Side-chain swaps in a minibinder against an AraC family regulator

The binder covers a largely helical surface on an AraC family transcriptional regulator from Micrococcales, where aromatic and aliphatic side chains lie among charged ones and short loops.

Target sequence: MIVAAFRRDLARPWSMARLSRQANLSTSQLTRAFNSAYGVSPMRLLARLRVEGLAELLQTTNWTVQECAAAVGWHDADHAAKMMKHIYGITPSEFRKAARSSPW

The starting design has 88 residues and meets this surface with two helices: PSEEERERIREEIRRLRRIYDRLGEILSGPVRARHKELKERLRAAGGSEDAERIREELEELISYAVALIFLDIATSKRITALEMRLAQ

Predicted complex (target, then binder):
């Protein structure tokens, strides 16, 4: 349910308040239930899904990093790059170059 | 699907989540740490002979990271497909 909603619309300004209303749970209850089911918070999972979307756009388009970031819901290319380095260990530029040259 | 089929799907999702999480840990931990280390060493080496060796190590690390990223995305997509089957 929540993960499917994230994947349908990564760019939506998701918040714990919006998710809590949808689930009819408090933010504390939602976080506990989600951690029990997925091992991470909803917002942390959303960030990881956004980096996945960013990686796909970097491979498949000629869009700037800023444009790719906006498409997954991040207004700031520097923030998106920091998140990608945090989660994937390499920069958007390094990923794009290597992924396009890769036989994968 | 039958309840037996649903349980098999849940088990597979749990297995795939462990793989997905492990790939993320590798990327965000040792890959990120090695990337940072090699970038610092490359900066410090300037134009010396060592810079080319470090650049080769960095290219190898990036290729490895890209392979892990593609596996991570494929795992995520497989989990999503199985979750959609449970929703039927």
């Amino acid at each position: 349910m929540i993960v499917a909603a994230f994947r349908r619309d990564l760019a939506r300004p998701w918040s714990m308040a919006r998710l809590s209303r949808q689930a009819n749970l408090s933010t504390s209850q939602l976080t506990r239930a989600f951690n029990s089911a997925y091992g991470v918070s909803p917002m942390r999972l959303l960030a990881r899904l956004r980096v996945e979307g960013l990686a796909e756009l970097l491979q498949t388009t000629n869009w700037t990093v800023q444009e790719c970031a906006a498409a997954v819901g991040w207004h700031d290319a520097d923030h998106a790059a920091k998140m990608m380095k945090h989660i994937y260990g390499i920069t958007p530029s390094e990923f794009r170059k290597a992924a396009r040259s890769s036989p994968w | 699907p039958s309840e037996e089929e649903r349980e098999r799907i849940r088990e597979e999702i749990r297995r795939l989540r462990r793989i997905y999480d492990r790939l993320g840990e590798i990327l965000s931990g040792p890959v990120r740490a090695r990337h940072k280390e090699l970038k610092e060493r490359l900066r410090a080496a300037g134009g010396s002979e060592d810079a080319e060796r470090i650049r080769e190590e960095l290219e190898e690390l990036i290729s490895y990271a890209v392979a892990l990223i593609f596996l991570d995305i494929a795992t995520s997509k497989r989990i999503t497909a199985l979750e959609m089957r449970l929703a039927q």

All structures and effects described here come from computation, and none has been confirmed by experiment. Each step makes one swap in the best design so far, called the reference, and is compared with it.

Step 1 makes I62L in the binder's second helix, where Ile62 rests against the target's Ile90 and Glu94. The variant scores far below the reference and has no reliable pose. Leucine is equally large and nonpolar, so the position of the side-chain branch probably matters.

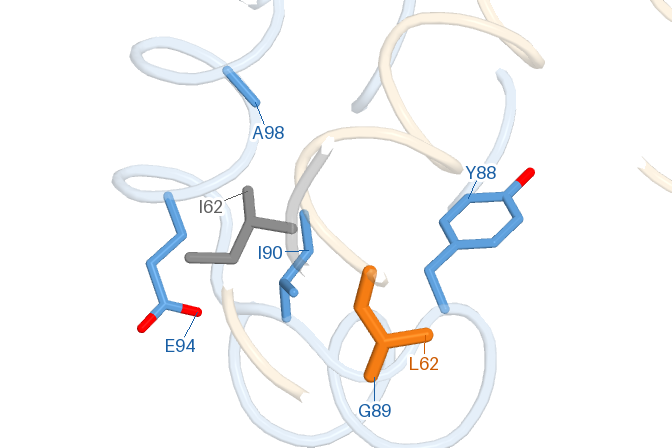
I62L beside target Ile90, Glu94 and Ala98, with the old side chain gray, the new one orange and target residues blue. The close-ups each come from a single predicted structure, whose polar contacts are dashed; the text follows the consensus of the predictions, so the two can differ.

In step 2, I69T replaces a second-helix isoleucine that contacts the target's Tyr88, Ile90 and Phe95. The swap is predicted to weaken binding greatly, and the binder cannot be placed with confidence. Threonine keeps the branch but is smaller and more polar, a likely mismatch for this hydrophobic cluster.

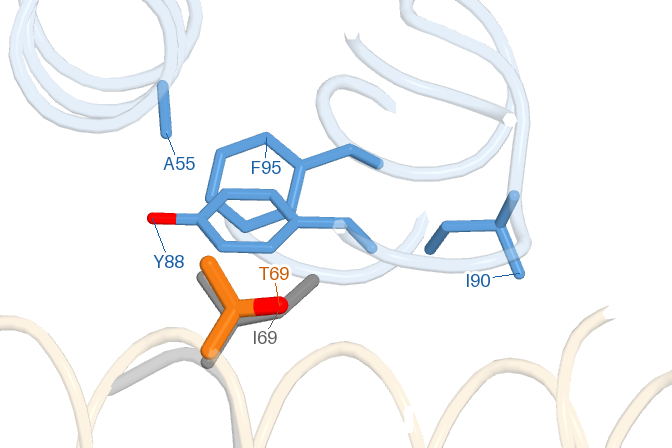
I69T, overlaid on the reference pose, with target Tyr88, Ile90 and Phe95.

Step 3, A67L, enlarges a second-helix alanine that lies against the target's Trp104. It comes out far behind in the prediction, without a dependable binding mode. There may be too little room for leucine beside the tryptophan.

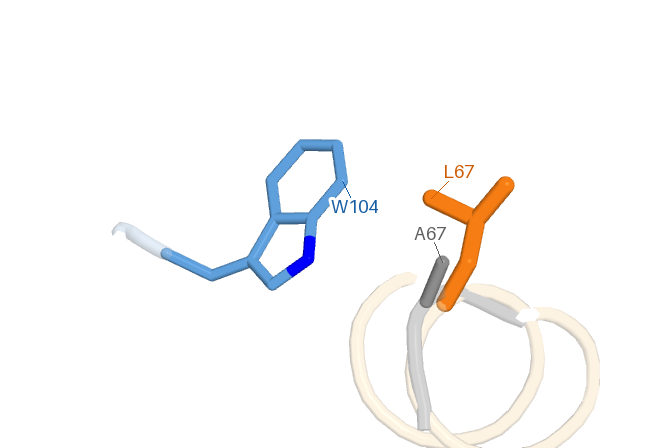
A67L, overlaid on the reference pose, with target Trp104.

Step 4 returns to Ile69 and its target partners Tyr88, Ile90 and Phe95 with I69D. Affinity is expected to drop sharply, and the pose is uncertain. A carboxylate among these side chains would probably give up water with little compensation.

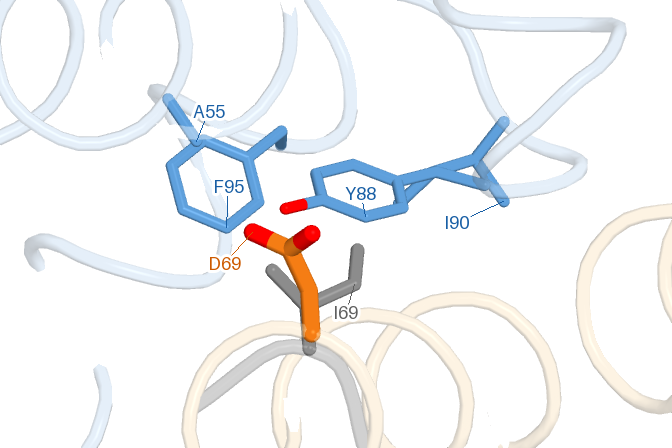
I69D, overlaid on the reference pose, with target Tyr88, Ile90 and Phe95.

On the first helix, Arg32 hydrogen-bonds to the target's His86 and lies against that residue and Gly89. Step 5 makes R32M, which is predicted to diminish binding severely. No clear pose emerges. Methionine offers a long chain but cannot donate the hydrogen bond, which may explain the loss.

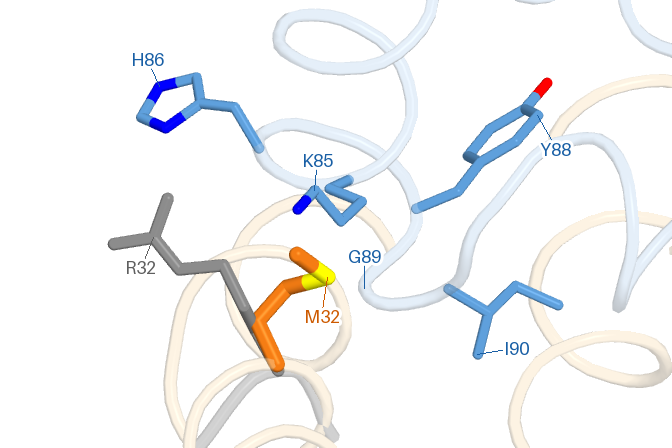
R32M, overlaid on the reference pose, with target His86 and Gly89.

Step 6 applies L27I to a first-helix leucine that leans on the target's Tyr88. The result scores far below the reference. The binder shifts, Ile27 finds no consistent partner, and the binder's Phe70 loses the target's Trp104. Branching closer to the backbone may spoil the fit against the tyrosine.

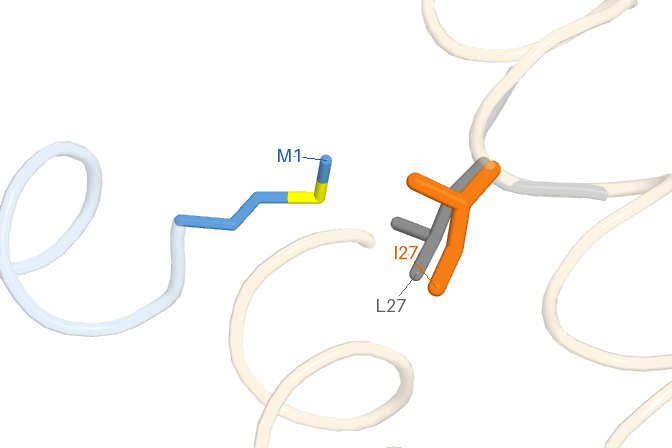
L27I with target Met1, the earlier binder overlaid on the new pose.

Asp72, on the second helix, forms a salt bridge with the target's Arg48 while sitting near the like-charged Glu52. D72V, in step 7, is expected to reduce affinity greatly and yields no trustworthy pose. The salt bridge seems to be worth more than any relief from repulsion, although valine also suits helices poorly.

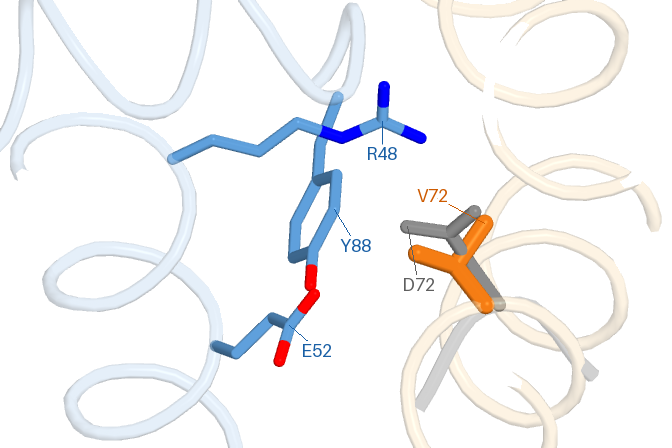
D72V, overlaid on the reference pose, with target Arg48, Glu52 and Tyr88.

Step 8 makes V66M, where the second helix meets the target's Phe95 and Ala99. The swap is predicted to strengthen binding and becomes the reference. Met66 keeps both partners and adds Ala98, while the binder's Phe70 loses contact with Ala99. The longer, flexible side chain probably covers this nonpolar patch more fully.

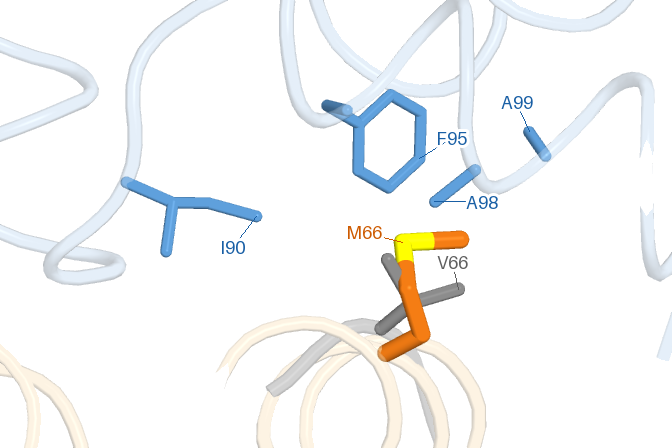
V66M with target Phe95, Ala98 and Ala99.

Step 9 adds a hydroxyl with A65S, at a second-helix alanine that touches the target's Ile90. This variant comes out far behind the Met66 reference in the prediction. Ser65 only grazes Ile90, and a polar group likely fits poorly beside that aliphatic residue.

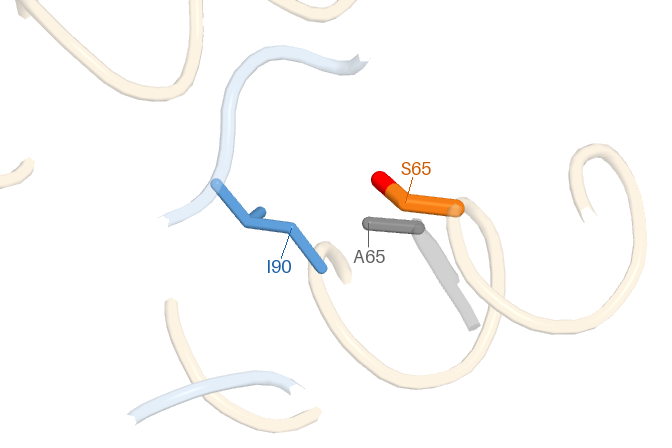
A65S with target Ile90.

With I69M, step 10 again replaces the isoleucine facing the target's Tyr88, Ile90 and Phe95. Predicted binding weakens greatly. Met69 touches the same residues, so the contacts do not explain the loss. Isoleucine's compact shape may matter as well as its hydrophobicity.

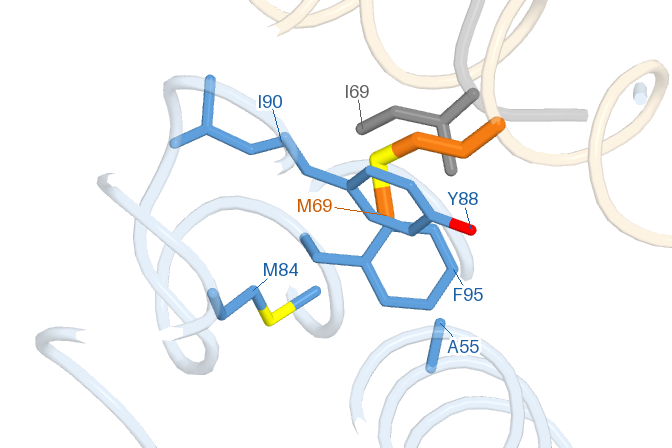
I69M with target Tyr88, Ile90 and Phe95.

Step 11, I62Y, puts an aromatic ring where Ile62 meets the target's Ile90 and Glu94. It scores far below the reference, and its placement is unreliable. Together with the leucine result, this suggests a site that depends closely on isoleucine's shape.

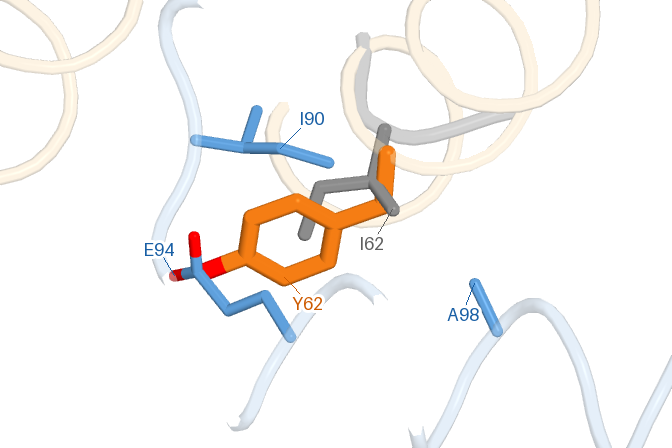
I62Y, overlaid on the reference pose, with target Ile90, Glu94 and Ala98.

Lys77 of the second helix forms a salt bridge with the target's Glu56, and step 12 makes K77L. A large reduction in affinity is expected, with no well-defined pose. Leucine presumably leaves the glutamate without its charged partner.

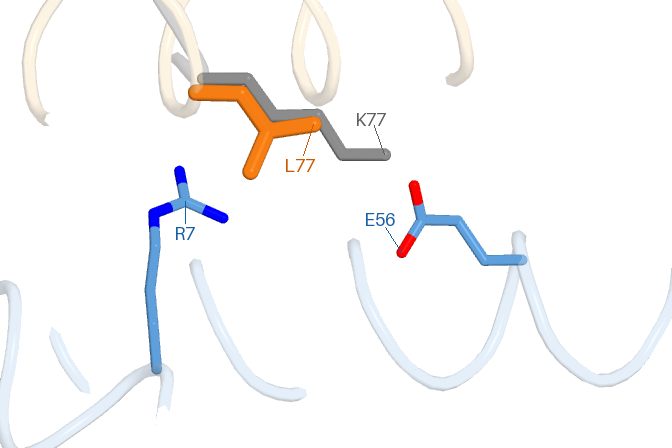
K77L, overlaid on the reference pose, with target Arg7 and Glu56.

Step 13 makes F70R, replacing a second-helix ring that now contacts the target's Gln59 and Trp104. The swap is predicted to boost binding and is carried forward with Met66. Arg70 only brushes the target's Ser102 and Trp104. Elsewhere, the binder's Asp72 settles against Glu52 and Tyr88, and its Ala65 loses Ile90. The gain may come from the helix reseating once the ring is gone, since arginine itself makes so little contact.

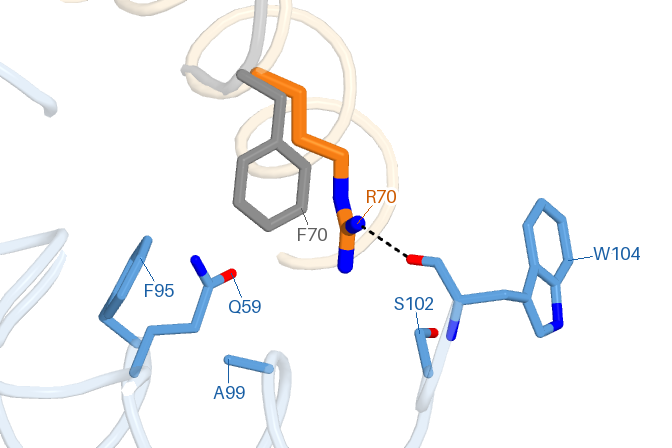
F70R with target Gln59, Ser102 and Trp104.

In step 14, H35R alters a first-helix histidine that contacts the target's Gly89, Ile90 and Glu94 and hydrogen-bonds to the glutamate. It scores about level with the reference and is not kept. Arg35 stays against Ile90 and forms a salt bridge with Glu94, but it approaches the target's positive Lys85, and the binder's Lys39 loses its own bridge to Glu94. These effects plausibly cancel.

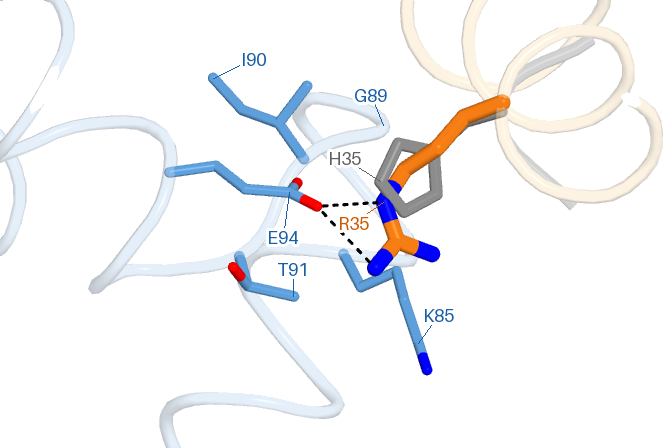
H35R with target Lys85, Ile90 and Glu94.

Step 15, D21N, neutralizes a first-helix aspartate that began in a salt bridge with the target's Arg48 but has only marginal contact with it in the reference. Predicted binding is essentially unchanged, so Asp21 stays. Asn21 rests on the target's Tyr38, and the binder's Arg17, Tyr20 and Thr80 gain contacts with Ala37, Tyr38 and Ala4, respectively. The charge appears dispensable in this design.

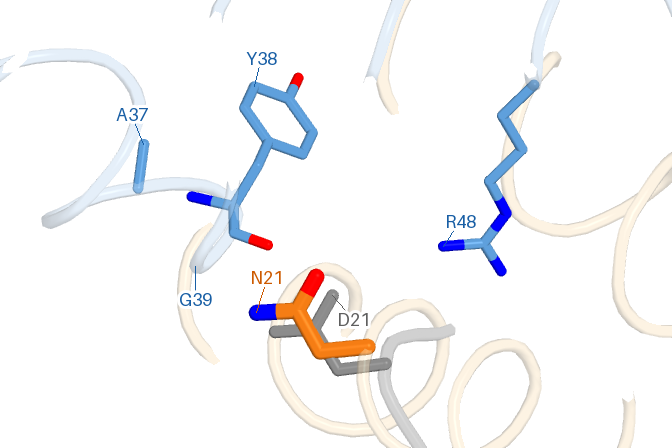
D21N with target Ala37, Tyr38 and Arg48.

Step 16 tests I69Y at the isoleucine lying against the target's Tyr88, Ile90 and Phe95. The variant comes out behind in the prediction. Tyr69 retains Tyr88 and Phe95, reaches Ala55 and hydrogen-bonds to Gln59, but gives up Ile90. Elsewhere in the binder, Ala65 regains Ile90, Glu83 hydrogen-bonds to Tyr38, and Asp72 loses its packing against Glu52. The additions apparently cannot replace isoleucine's fit in the cluster.

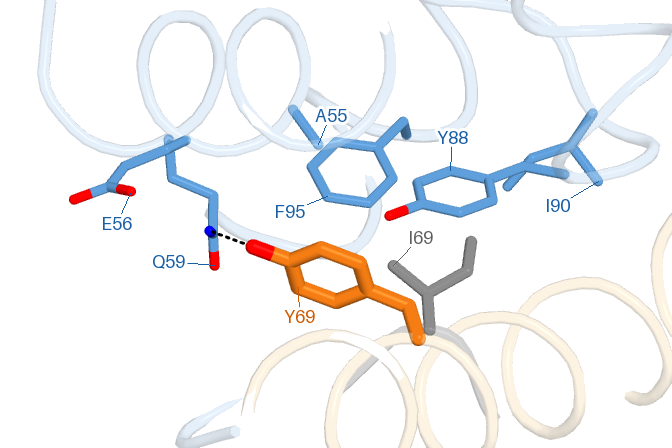
I69Y with target Ala55, Gln59, Tyr88, Ile90 and Phe95.

Step 17 makes R70P at the arginine that skims the target's Ser102 and Trp104. Affinity is expected to stay about the same, and Arg70 is retained. Pro70 sits against Trp104, while the binder's Val31 and Ala65 gain contacts with Gly89 and Ile90, respectively. Proline's matching arginine supports the idea that the earlier gain came from removing phenylalanine.

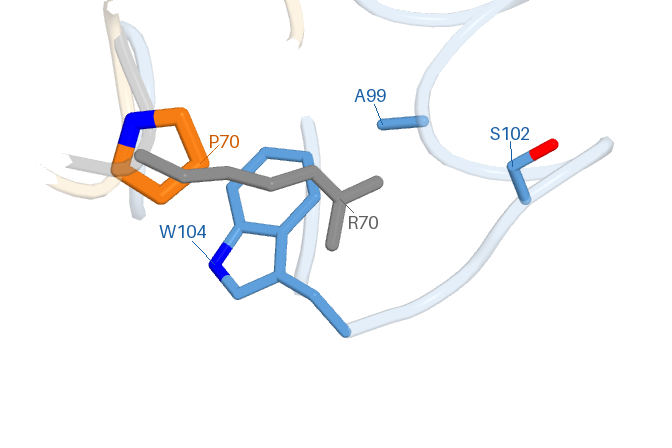
R70P with target Ala99, Ser102 and Trp104.

Step 18, V31T, changes a first-helix valine in faint contact with the target's Tyr88 and Gly89. It scores roughly even with the reference and is not adopted. Thr31 makes the same light contacts, so this position is probably peripheral enough to accept a hydroxyl.

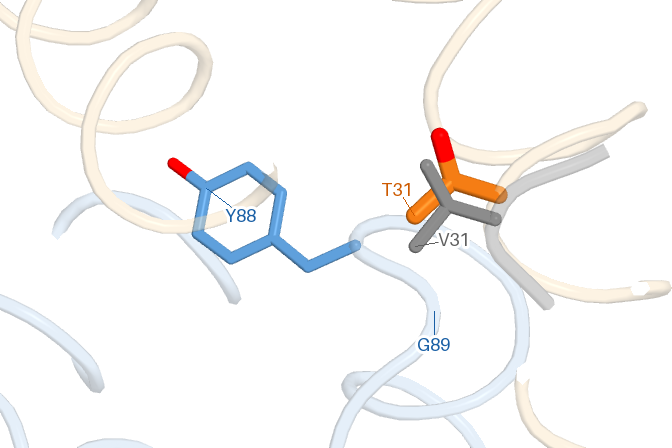
V31T with target Tyr88 and Gly89.

The best design overall carries V66M and F70R, scores above the starting design and has a confidently predicted interface: PSEEERERIREEIRRLRRIYDRLGEILSGPVRARHKELKERLRAAGGSEDAERIREELEELISYAMALIRLDIATSKRITALEMRLAQ

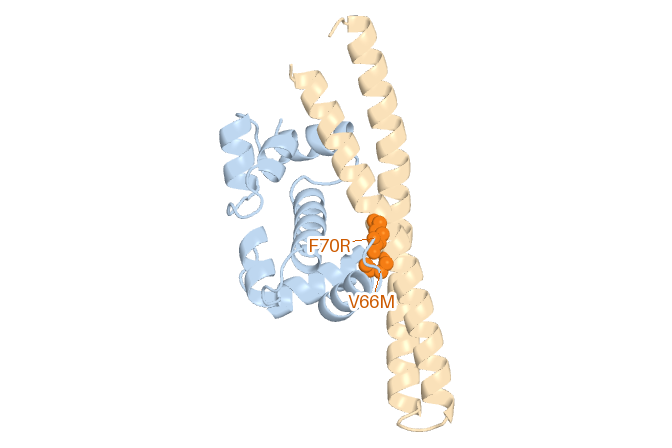
The final complex, with the target pale blue, the binder pale orange and the changed side chains as orange spheres.

The predictions favor a closely fitted nonpolar center over the target's Tyr88, Ile90 and Phe95. On the binder, this means isoleucine at 62 and 69, leucine at 27, alanine at 65, and methionine at 66 to extend across Ala98 and Ala99. Near the target's Trp104, they favor alanine over leucine at binder position 67, and arginine or proline over phenylalanine at 70.

Around this center, the predictions favor complementary polar groups: binder Arg32 for the target's His86, Asp72 for Arg48, and Lys77 for Glu56. The binder's Tyr20, Ser76 and Thr80 supply further modelled hydrogen bonds among the target's Arg7, Arg48 and Glu52, though their importance is untested. Binder positions 21, 31 and 35 tolerate the swaps tried. The changes to avoid are nonpolar replacements at 32, 72 and 77, polar groups at 65 and 69, and reshaping the side chains at 27, 62 and 69, where even a similar hydrophobic residue is predicted to weaken binding greatly.